# Fitting a minibinder to the surface of thioredoxin

The surface this binder covers on bacterial thioredoxin is built largely from loops, bordered by parts of helices and strands. It offers a mixture of nonpolar side chains, exposed backbone groups and charged residues.

The target's sequence is: MKEIETISEEEFEQRVLGTEKPVLVEFGAVWCGPCKRLEPELARLSQEWGDRLEILSVDVDEASDLAMQFMVLSVPTLILFQNGEAVKRMSGFQPLQRLKETLEPYLVVHPQD

The starting design is a helical minibinder of 69 residues: EDLEEFLRRFYRRFLRRARRRGRRIRRDDIVRLEYEVLRELYRRNGGRLSDDEIDNVAFFFKFLLRAIQ

This is the structural model for those sequences.
């Protein structure tokens, strides 16, 4: 199972804002129990939707300016970015089924799916 | 109401009050807010706070301390 990549504050603009592919960013922290439970759900989503969605993580203790910029007041917080804009936000633990139901309307349906 | 929406309400109200006064936010203002948030969460949860709520409220106050600098 492929773990979700954690990116730095310096990588954020290019990896999240400067890409054509939708990006789901998990704002989390090492002390966050629900974040640890969310990791396998996100890994499963990445396996299933990897051609339509990139999933990345940001540690709020290492990237505090990003947490400020996006008003992340609690962890985990998930934000979907499309074309450089935050278009959907989810807070707290999210099981795989709920992730799919929430995010699918923002993604193009393809026959291979 | 989830925890982030709850905290966001307190954050906006706090900043609005501080802006109306036209003065610096002090550490005491943040400590007082922390107490109010914990008390309200405790009451809403029927007299309980989870470790996750406690940890996230602690993160929220680190966020506030950083925001006023």
């Amino acid at each position: 199972m492929k773990e979700i990549e954690t990116i730095s504050e310096e990588e954020f603009e290019q990896r999240v804002l400067g890409t054509e592919k939708p990006v789901l960013v998990e704002f989390g922290a090492v002390w966050c129990g629900p974040c640890k439970r969310l990791e396998p759900e996100l890994a499963r989503l990445s396996q299933e939707w990897g051609d339509r969605l990139e999933i990345l993580s940001v540690d709020v203790d290492e990237a505090s300016d990003l947490a400020m910029q996006f008003m992340v007041l609690s962890v985990p917080t998930l934000i979907l970015f499309q074309n450089g804009e935050a278009v959907k936000r989810m807070s707290g633990f999210q099981p795989l089924q709920r992730l799919k139901e929430t995010l699918e309307p923002y993604l193009v349906v393809h026959p291979q799916d | 109401e989830d925890l982030e929406e709850f905290l966001r309400r307190f954050y906006r109200r706090f900043l609005r009050r501080a802006r109306r006064r036209g003065r610096r936010i002090r550490r005491d203002d943040i400590v007082r807010l922390e107490y109010e948030v914990l008390r309200e969460l405790y009451r809403r949860n029927g007299g309980r706070l989870s470790d996750d709520e406690i940890d996230n409220v602690a993160f929220f106050f680190k966020f506030l301390l950083r925001a006023i600098q």

The binder's first and third helices lie over the target's loop from Met71 to Val75. The third also reaches the target's Trp31, Pro34 and the stretch from Val60 to Met68, while the first reaches its Arg89 and Ser91. Every structure and outcome here is a computer prediction, not a laboratory measurement. Each design is made from, and compared with, the best so far, called the working design.

## Tyr11 to Lys and Arg66 to Leu

The binder's Tyr11 rests on the target's Met71, and its Arg66 makes a hydrogen bond to target Ser64 and a salt bridge to Asp65. What happens with lysine at 11 and leucine at 66?

The modelled interface deteriorates sharply, and the binder has no reliable placement. One mutation puts charge at a nonpolar contact and the other removes it from a polar one, so either could be responsible.

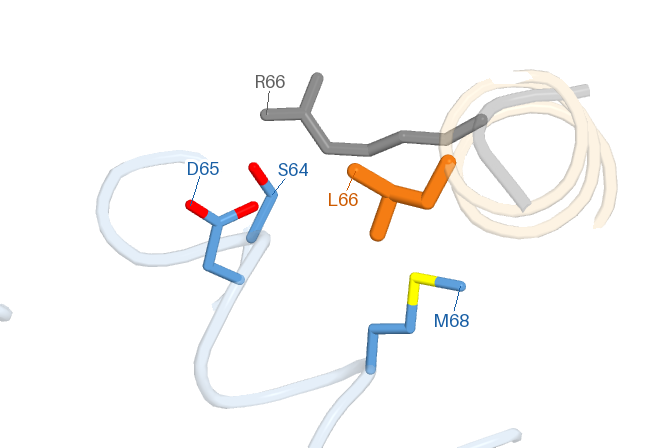
Arg66 to Leu beside target Ser64, Asp65 and Met68, with the old side chain gray, the new one orange and the target's residues blue. Only one of the repeated predictions is pictured each time, with dashes for its possible hydrogen bonds; the description keeps to bonds found in a majority of the models.

## Asp55 to Val and Phe60 to Ile

Binder Asp55 lies against target Trp31, and binder Phe60 against target Leu73. How do valine and isoleucine fare in their places?

The modelled interface deteriorates greatly, leaving no trustworthy arrangement of the chains. Both new side chains branch close to the backbone, which may suit the helix poorly, but their effects cannot be separated.

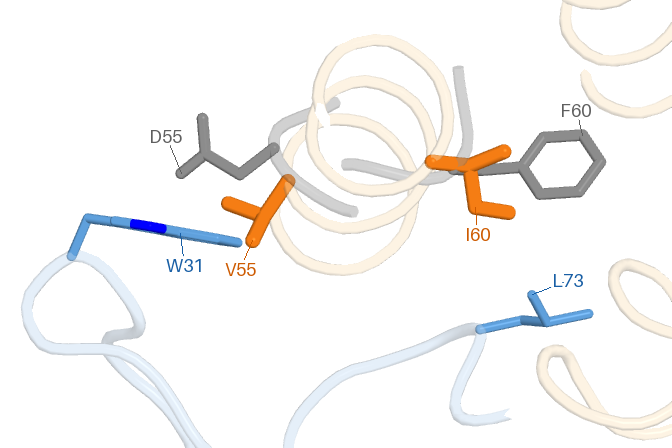
Asp55 to Val and Phe60 to Ile, with target Trp31 and Leu73.

## Asp2 to Thr and Phe60 to Leu

Suppose binder Phe60, on target Leu73, becomes leucine, while binder Asp2, which grazes target Ser91, becomes threonine. What follows?

The modelled interface deteriorates, so the starting design stays. Thr2 gains a hydrogen bond to Ser91, but Leu60 hardly reaches Leu73, which also loses the binder's Leu7 while gaining its Tyr11. Looser packing around Leu73 is a plausible cause.

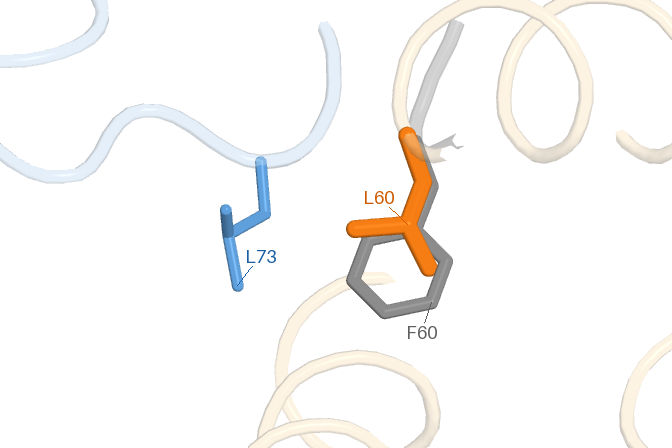
Phe60 to Leu beside target Leu73.

## Glu4 to Gln and Phe59 to Tyr

Binder Glu4 forms a salt bridge with the target's Arg89 and touches its Ser91. Binder Phe59 sits among target Trp31, Val60, Leu73 and Ser74. What comes of glutamine at 4 and tyrosine at 59?

The modelled interface improves, and both mutations enter the working design. Gln4 contacts target Leu73 and hydrogen bonds to the backbone of Met71, Leu73 and Ser74. Tyr59 keeps the ring's contacts and adds a hydrogen bond to the backbone of target Val72. Elsewhere, binder Leu3 meets Ser74 and binder Arg8 loses its bond to Met71. Satisfying the loop's exposed backbone probably outweighs the lost salt bridge, though neither mutation can be credited alone.

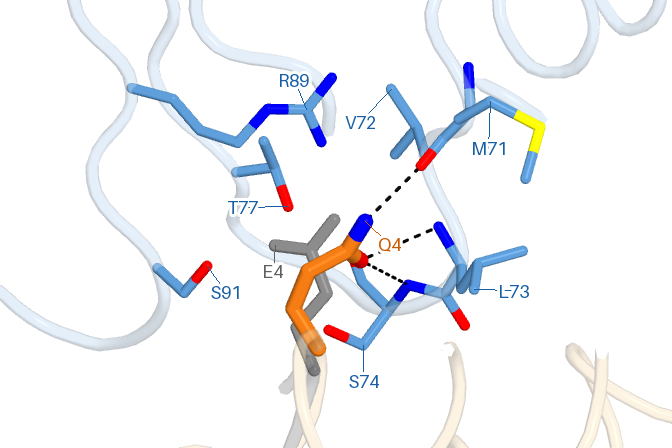
Glu4 to Gln, with target Met71 through Ser74, Thr77, Arg89 and Ser91.

## Asp2 to Phe and Asn56 to Leu

Binder Asp2 brushes target Ser91, while binder Asn56 touches target Ser74 and hydrogen bonds to the backbone of Val75. What if they become phenylalanine and leucine?

There is a large deterioration in the modelled interface, and the binder's position becomes uncertain. Leucine is near asparagine in size but cannot make its side-chain hydrogen bond, a likely cost, although Phe2 may contribute.

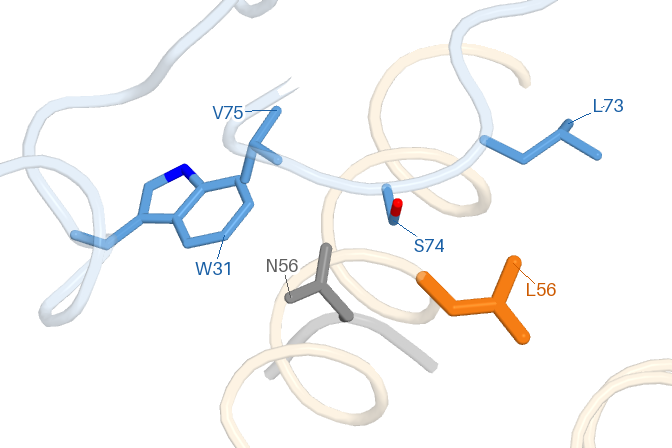
Asn56 to Leu among target Trp31, Leu73, Ser74 and Val75.

## Leu7 to Lys and Tyr11 to Arg

The binder's Leu7 and Tyr11 cover the target's Leu73 and Met71, respectively. How does this surface receive lysine at 7 and arginine at 11?

The modelled interface deteriorates severely, and no dependable complex emerges. Charged groups are costly to pull out of water, and these nonpolar partners presumably offer little in return.

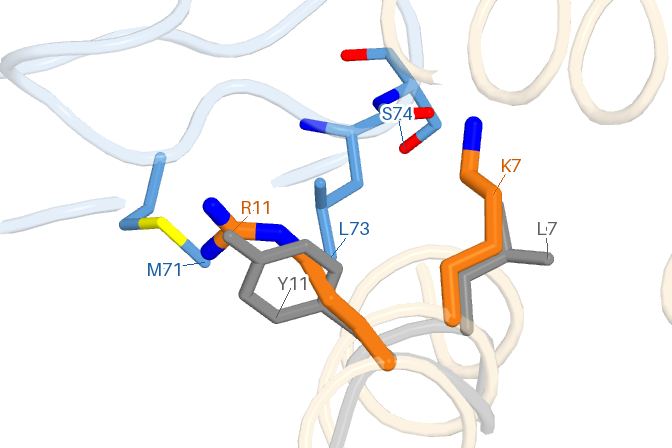
Leu7 to Lys and Tyr11 to Arg, laid onto the earlier design's pose, near target Met71, Leu73 and Ser74.

## Arg66 to Glu and Ala67 to Arg

In the working design, Arg66 hydrogen bonds to the target's Ser64 and leans on its Met68, which binder Ala67 only just reaches. What do glutamate at 66 and arginine at 67 do?

The modelled interface deteriorates by a wide margin. Glu66 merely skims Ser64 and Met68, Arg67 scarcely meets Met68, and binder Phe63 loses target Met71. Repulsion between Glu66 and the target's Asp65 may be part of the reason.

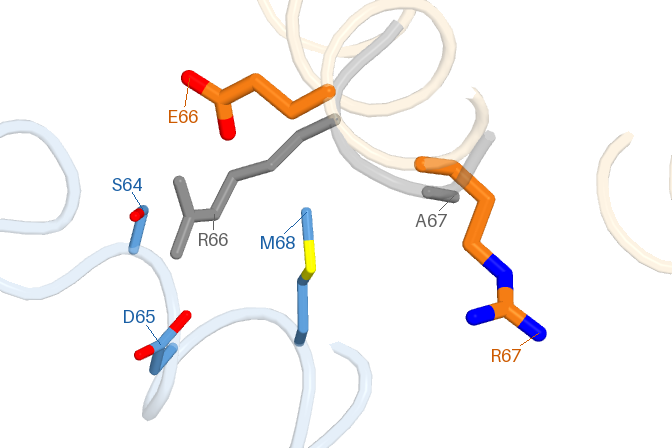
Arg66 to Glu and Ala67 to Arg, facing target Ser64, Asp65 and Met68.

## Leu7 to Phe and Ala67 to Met

Binder Leu7 lies on target Leu73, and binder Ala67 has marginal contact with target Met68. What is the effect of phenylalanine at 7 and methionine at 67?

The modelled interface improves, and both are carried forward. Phe7 spans target Leu73 and Ser74, and Met67 settles against Met68. The backbone of binder Gln4 gains a hydrogen bond to Ser74, while binder Leu3 loses that neighbour. The larger nonpolar side chains seem to fill available space, though their separate shares are unknown.

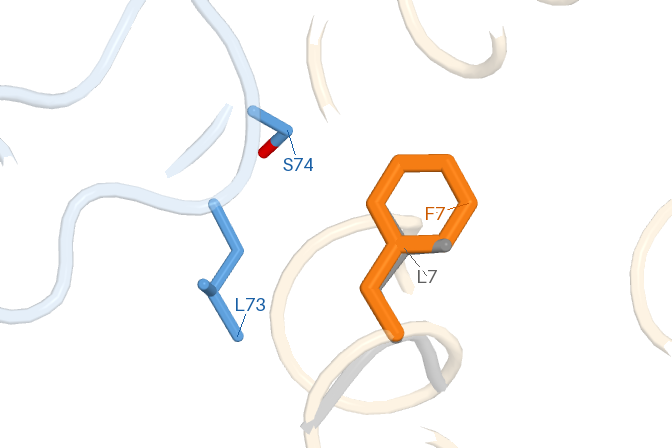
Leu7 to Phe beside target Leu73 and Ser74.

## Asp55 to Ala and Arg66 to Lys

Binder Asp55 touches target Trp31, and binder Arg66 now simply rests against target Ser64. Where do alanine and lysine take the design?

The modelled interface is about the same, and neither mutation is kept. Ala55 still meets Trp31, while Lys66 hydrogen bonds to Ser64, forms a salt bridge with target Asp65 and touches Met68. Those additions bring no evident net gain, perhaps because water competes for exposed polar groups.

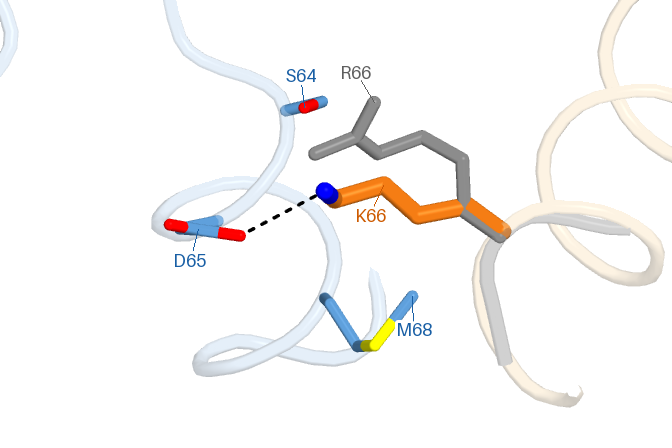
Arg66 to Lys, with target Ser64, Asp65 and Met68.

## Asp2 to Gly and Phe63 to Asp

Binder Asp2 lightly touches target Ser91, and binder Phe63 nestles among target Met68, Met71 and Leu73. What happens with glycine at 2 and aspartate at 63?

The modelled interface deteriorates steeply, with no convincing placement for the binder. Trading a ring for a charge in a nonpolar hollow is the likelier cause, though glycine is not tested alone.

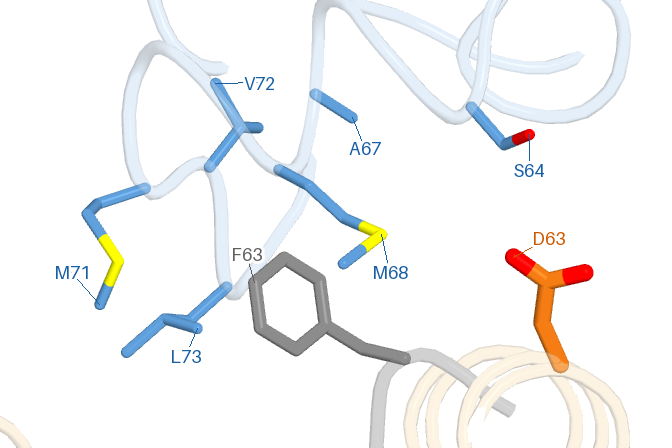
Phe63 to Asp, laid onto the earlier design's pose, near target Met68, Met71, Val72 and Leu73.

## Tyr11 to Trp and Asp52 to Leu

Binder Tyr11 contacts target Met71, and binder Asp52 contacts target Pro34. How does a design with tryptophan at 11 and leucine at 52 compare?

Its modelled interface deteriorates greatly. Leu52 stays on Pro34, but Trp11 makes only glancing contact with Met71. The bulkier ring may fit poorly, yet the contacts do not explain so large a loss.

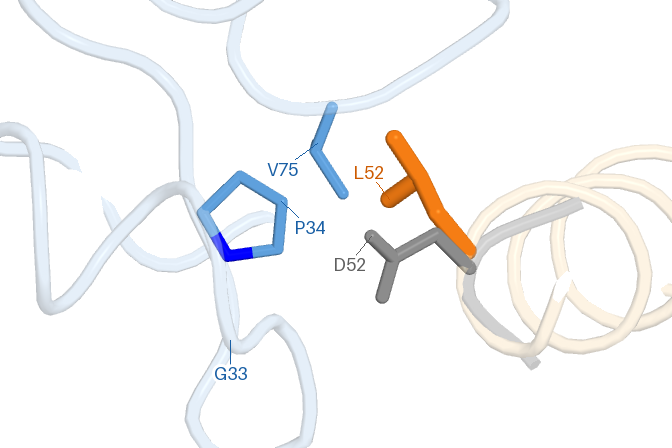
Asp52 to Leu near target Gly33, Pro34 and Val75.

## Tyr11 to Leu and Phe61 to Arg

Binder Tyr11, on target Met71, now becomes leucine, and binder Phe61, with no consistent target contact, becomes arginine. What results?

The modelled interface improves, and this becomes the working design. Leu11 lies against target Leu73 instead of Met71, and Arg61 has no lasting partner on the target. A compact nonpolar residue may suit position 11 better than the lysine, arginine or tryptophan tried earlier, though Arg61 could act indirectly.

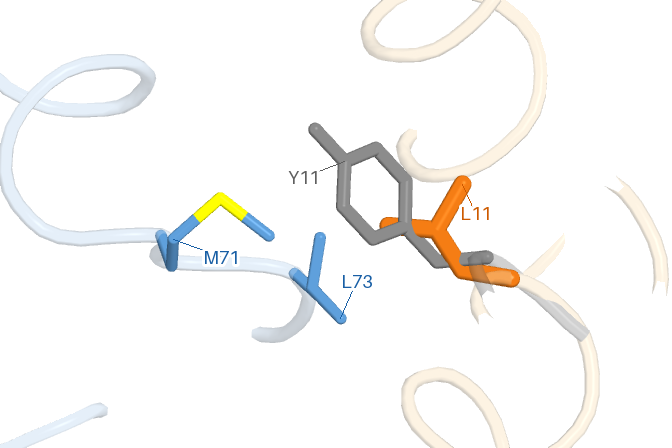
Tyr11 to Leu, with target Met71 and Leu73.

## Asn56 to Asp and Phe63 to Arg

Binder Asn56 touches target Ser74 and bonds to the backbone of Val75, while binder Phe63 contacts target Met68, Met71, Val72 and Leu73. What about aspartate at 56 and arginine at 63?

The modelled interface deteriorates drastically, and the binder cannot be placed reliably. Aspartate lacks asparagine's side-chain hydrogen bond donor, and arginine brings charge to a nonpolar hollow. Either might account for the loss.

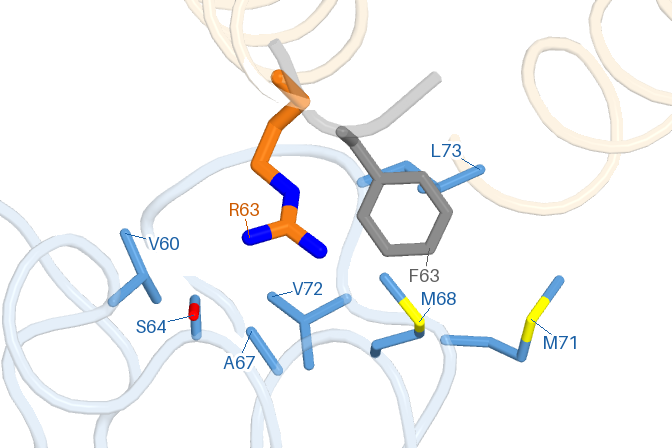
Phe63 to Arg amid target residues including Met68, Met71, Val72 and Leu73.

## Arg32 to Asp and Arg66 to Lys

Arg32, on the binder's second helix, makes no regular target contact. Binder Arg66 now has a hydrogen bond to target Ser64, a salt bridge to Asp65 and contact with Met68. What do aspartate at 32 and lysine at 66 bring?

The modelled interface holds roughly level, and the working design stands. Lys66 reproduces arginine's interactions and Asp32 finds no steady partner, suggesting that either positive residue serves at 66.

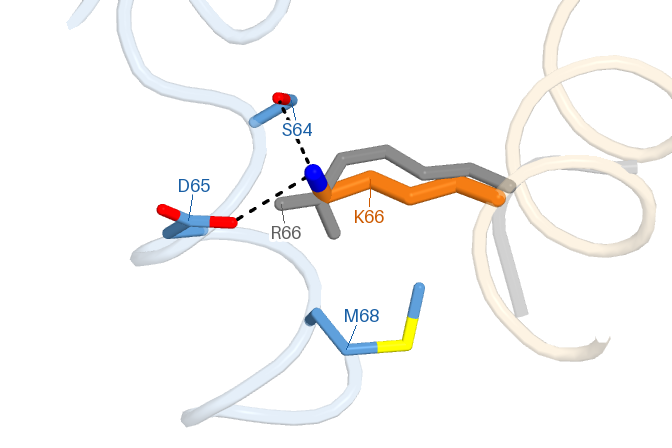
Arg66 to Lys opposite target Ser64, Asp65 and Met68.

## Asp2 to Thr and Arg32 to Asp

Binder Asp2 now rests on target Ser91, while binder Arg32 has no stable target contact. What if they become threonine and aspartate?

Little changes in the modelled interface, and neither is retained. Thr2 keeps Ser91, Asp32 remains unengaged, and binder Arg66 loses target Met68. This hints that Phe60 to Leu caused the loss when paired with Thr2 earlier, albeit in a different background.

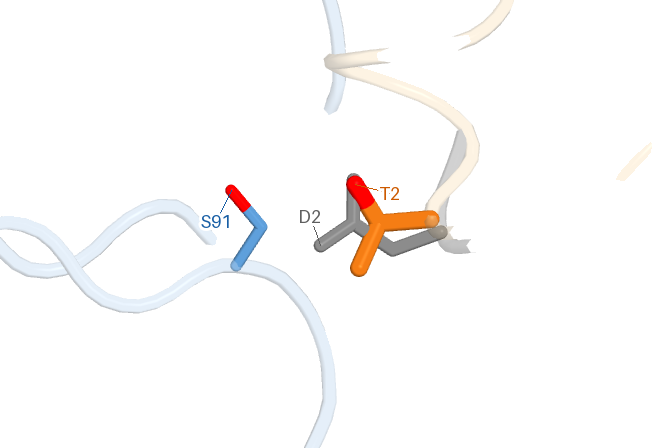
Asp2 to Thr beside target Ser91.

## Asp55 to Ala and Arg66 to Lys, with Leu11 and Arg61 present

Binder Asp55 still touches target Trp31, and binder Arg66 engages target Ser64, Asp65 and Met68. How do alanine and lysine fare in this working design?

The modelled interface is essentially unchanged, and the pair is set aside. Ala55 keeps Trp31 and Lys66 keeps arginine's partners, so the charge at 55 appears dispensable.

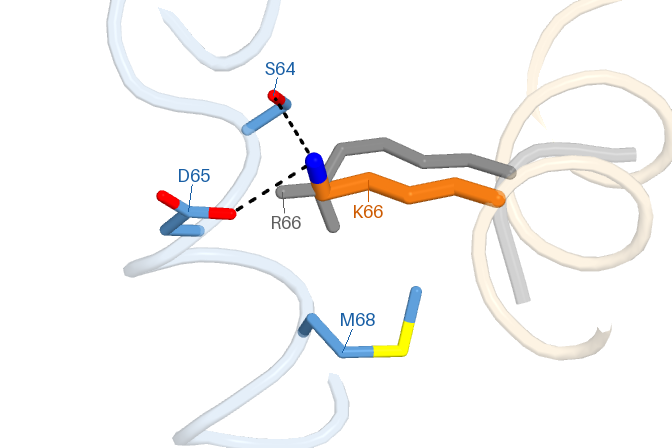
Arg66 to Lys alongside target Ser64, Asp65 and Met68.

## Gln4 to Ser and Tyr59 to Met

Binder Gln4 bonds to the target backbone at Met71, Leu73 and Ser74. Binder Tyr59 does so at Val72, while touching Trp31, Val60, Leu73 and Ser74. What follows from serine at 4 and methionine at 59?

The modelled interface deteriorates heavily. Ser4 only brushes target Leu73, Ser74 and Ser91, and Met59 makes broad contact but lacks tyrosine's hydrogen bond. Binder Arg8 regains its bond to Met71 and meets Leu73. Apparently this cannot replace the lost backbone bonds, although the loss of the ring may also matter.

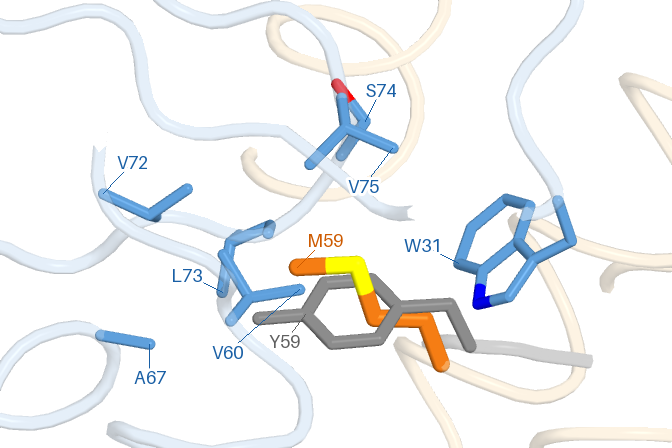
Tyr59 to Met among target residues including Trp31, Val60 and Val72 through Val75.

## Asp2 to Ser and Ala18 to Glu

Binder Asp2 lies against target Ser91, and binder Ala18 has no persistent target contact. What do serine at 2 and glutamate at 18 do?

The modelled interface stays much as it was, and the working design is retained. Ser2 only grazes Ser91 and Glu18 gains no steady contact, so both positions look peripheral.

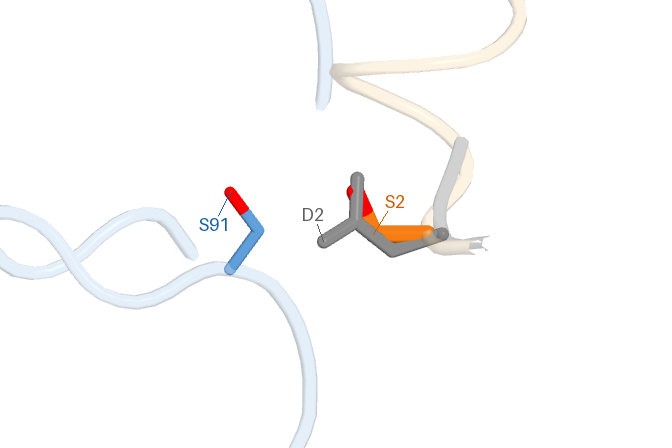
Asp2 to Ser beside target Ser91.

## What this target wants from a binder

The best design carries Glu4 to Gln, Leu7 to Phe, Tyr11 to Leu, Phe59 to Tyr, Phe61 to Arg and Ala67 to Met. Its modelled interface is greatly improved over the start and is predicted with confidence.

Its sequence is: EDLQEFFRRFLRRFLRRARRRGRRIRRDDIVRLEYEVLRELYRRNGGRLSDDEIDNVAYFRKFLLRMIQ

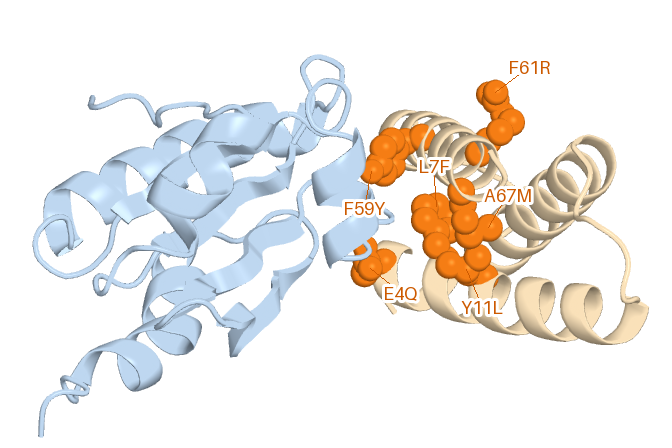
The whole final complex, with the target pale blue, the binder pale orange and side chains that differ from the start as orange spheres.

Because the mutations come in pairs, the preferences of single positions are inferences. The predictions favor nonpolar cover for the target's Leu73, Met71 and Met68, supplied by phenylalanines at binder positions 7, 60 and 63, leucine at 11 and methionine at 67. They also favor side chains that hydrogen bond to the target's backbone from Met71 to Val75, as the binder's Gln4, Asn56 and Tyr59 do.

At the acidic edge, arginine or lysine at binder position 66 suits target Asp65, and binder Lys62, never varied, pairs with target Asp61. Binder positions 18 and 32 tolerate the acidic residues tried, 2 accepts serine or threonine, and 55 accepts alanine. The predictions disfavor designs with charge at 7, 11 or 63, tryptophan at 11, a smaller aliphatic residue at 60, leucine or glutamate at 66, or side chains at 4, 56 and 59 that give up their bonds to the target's backbone.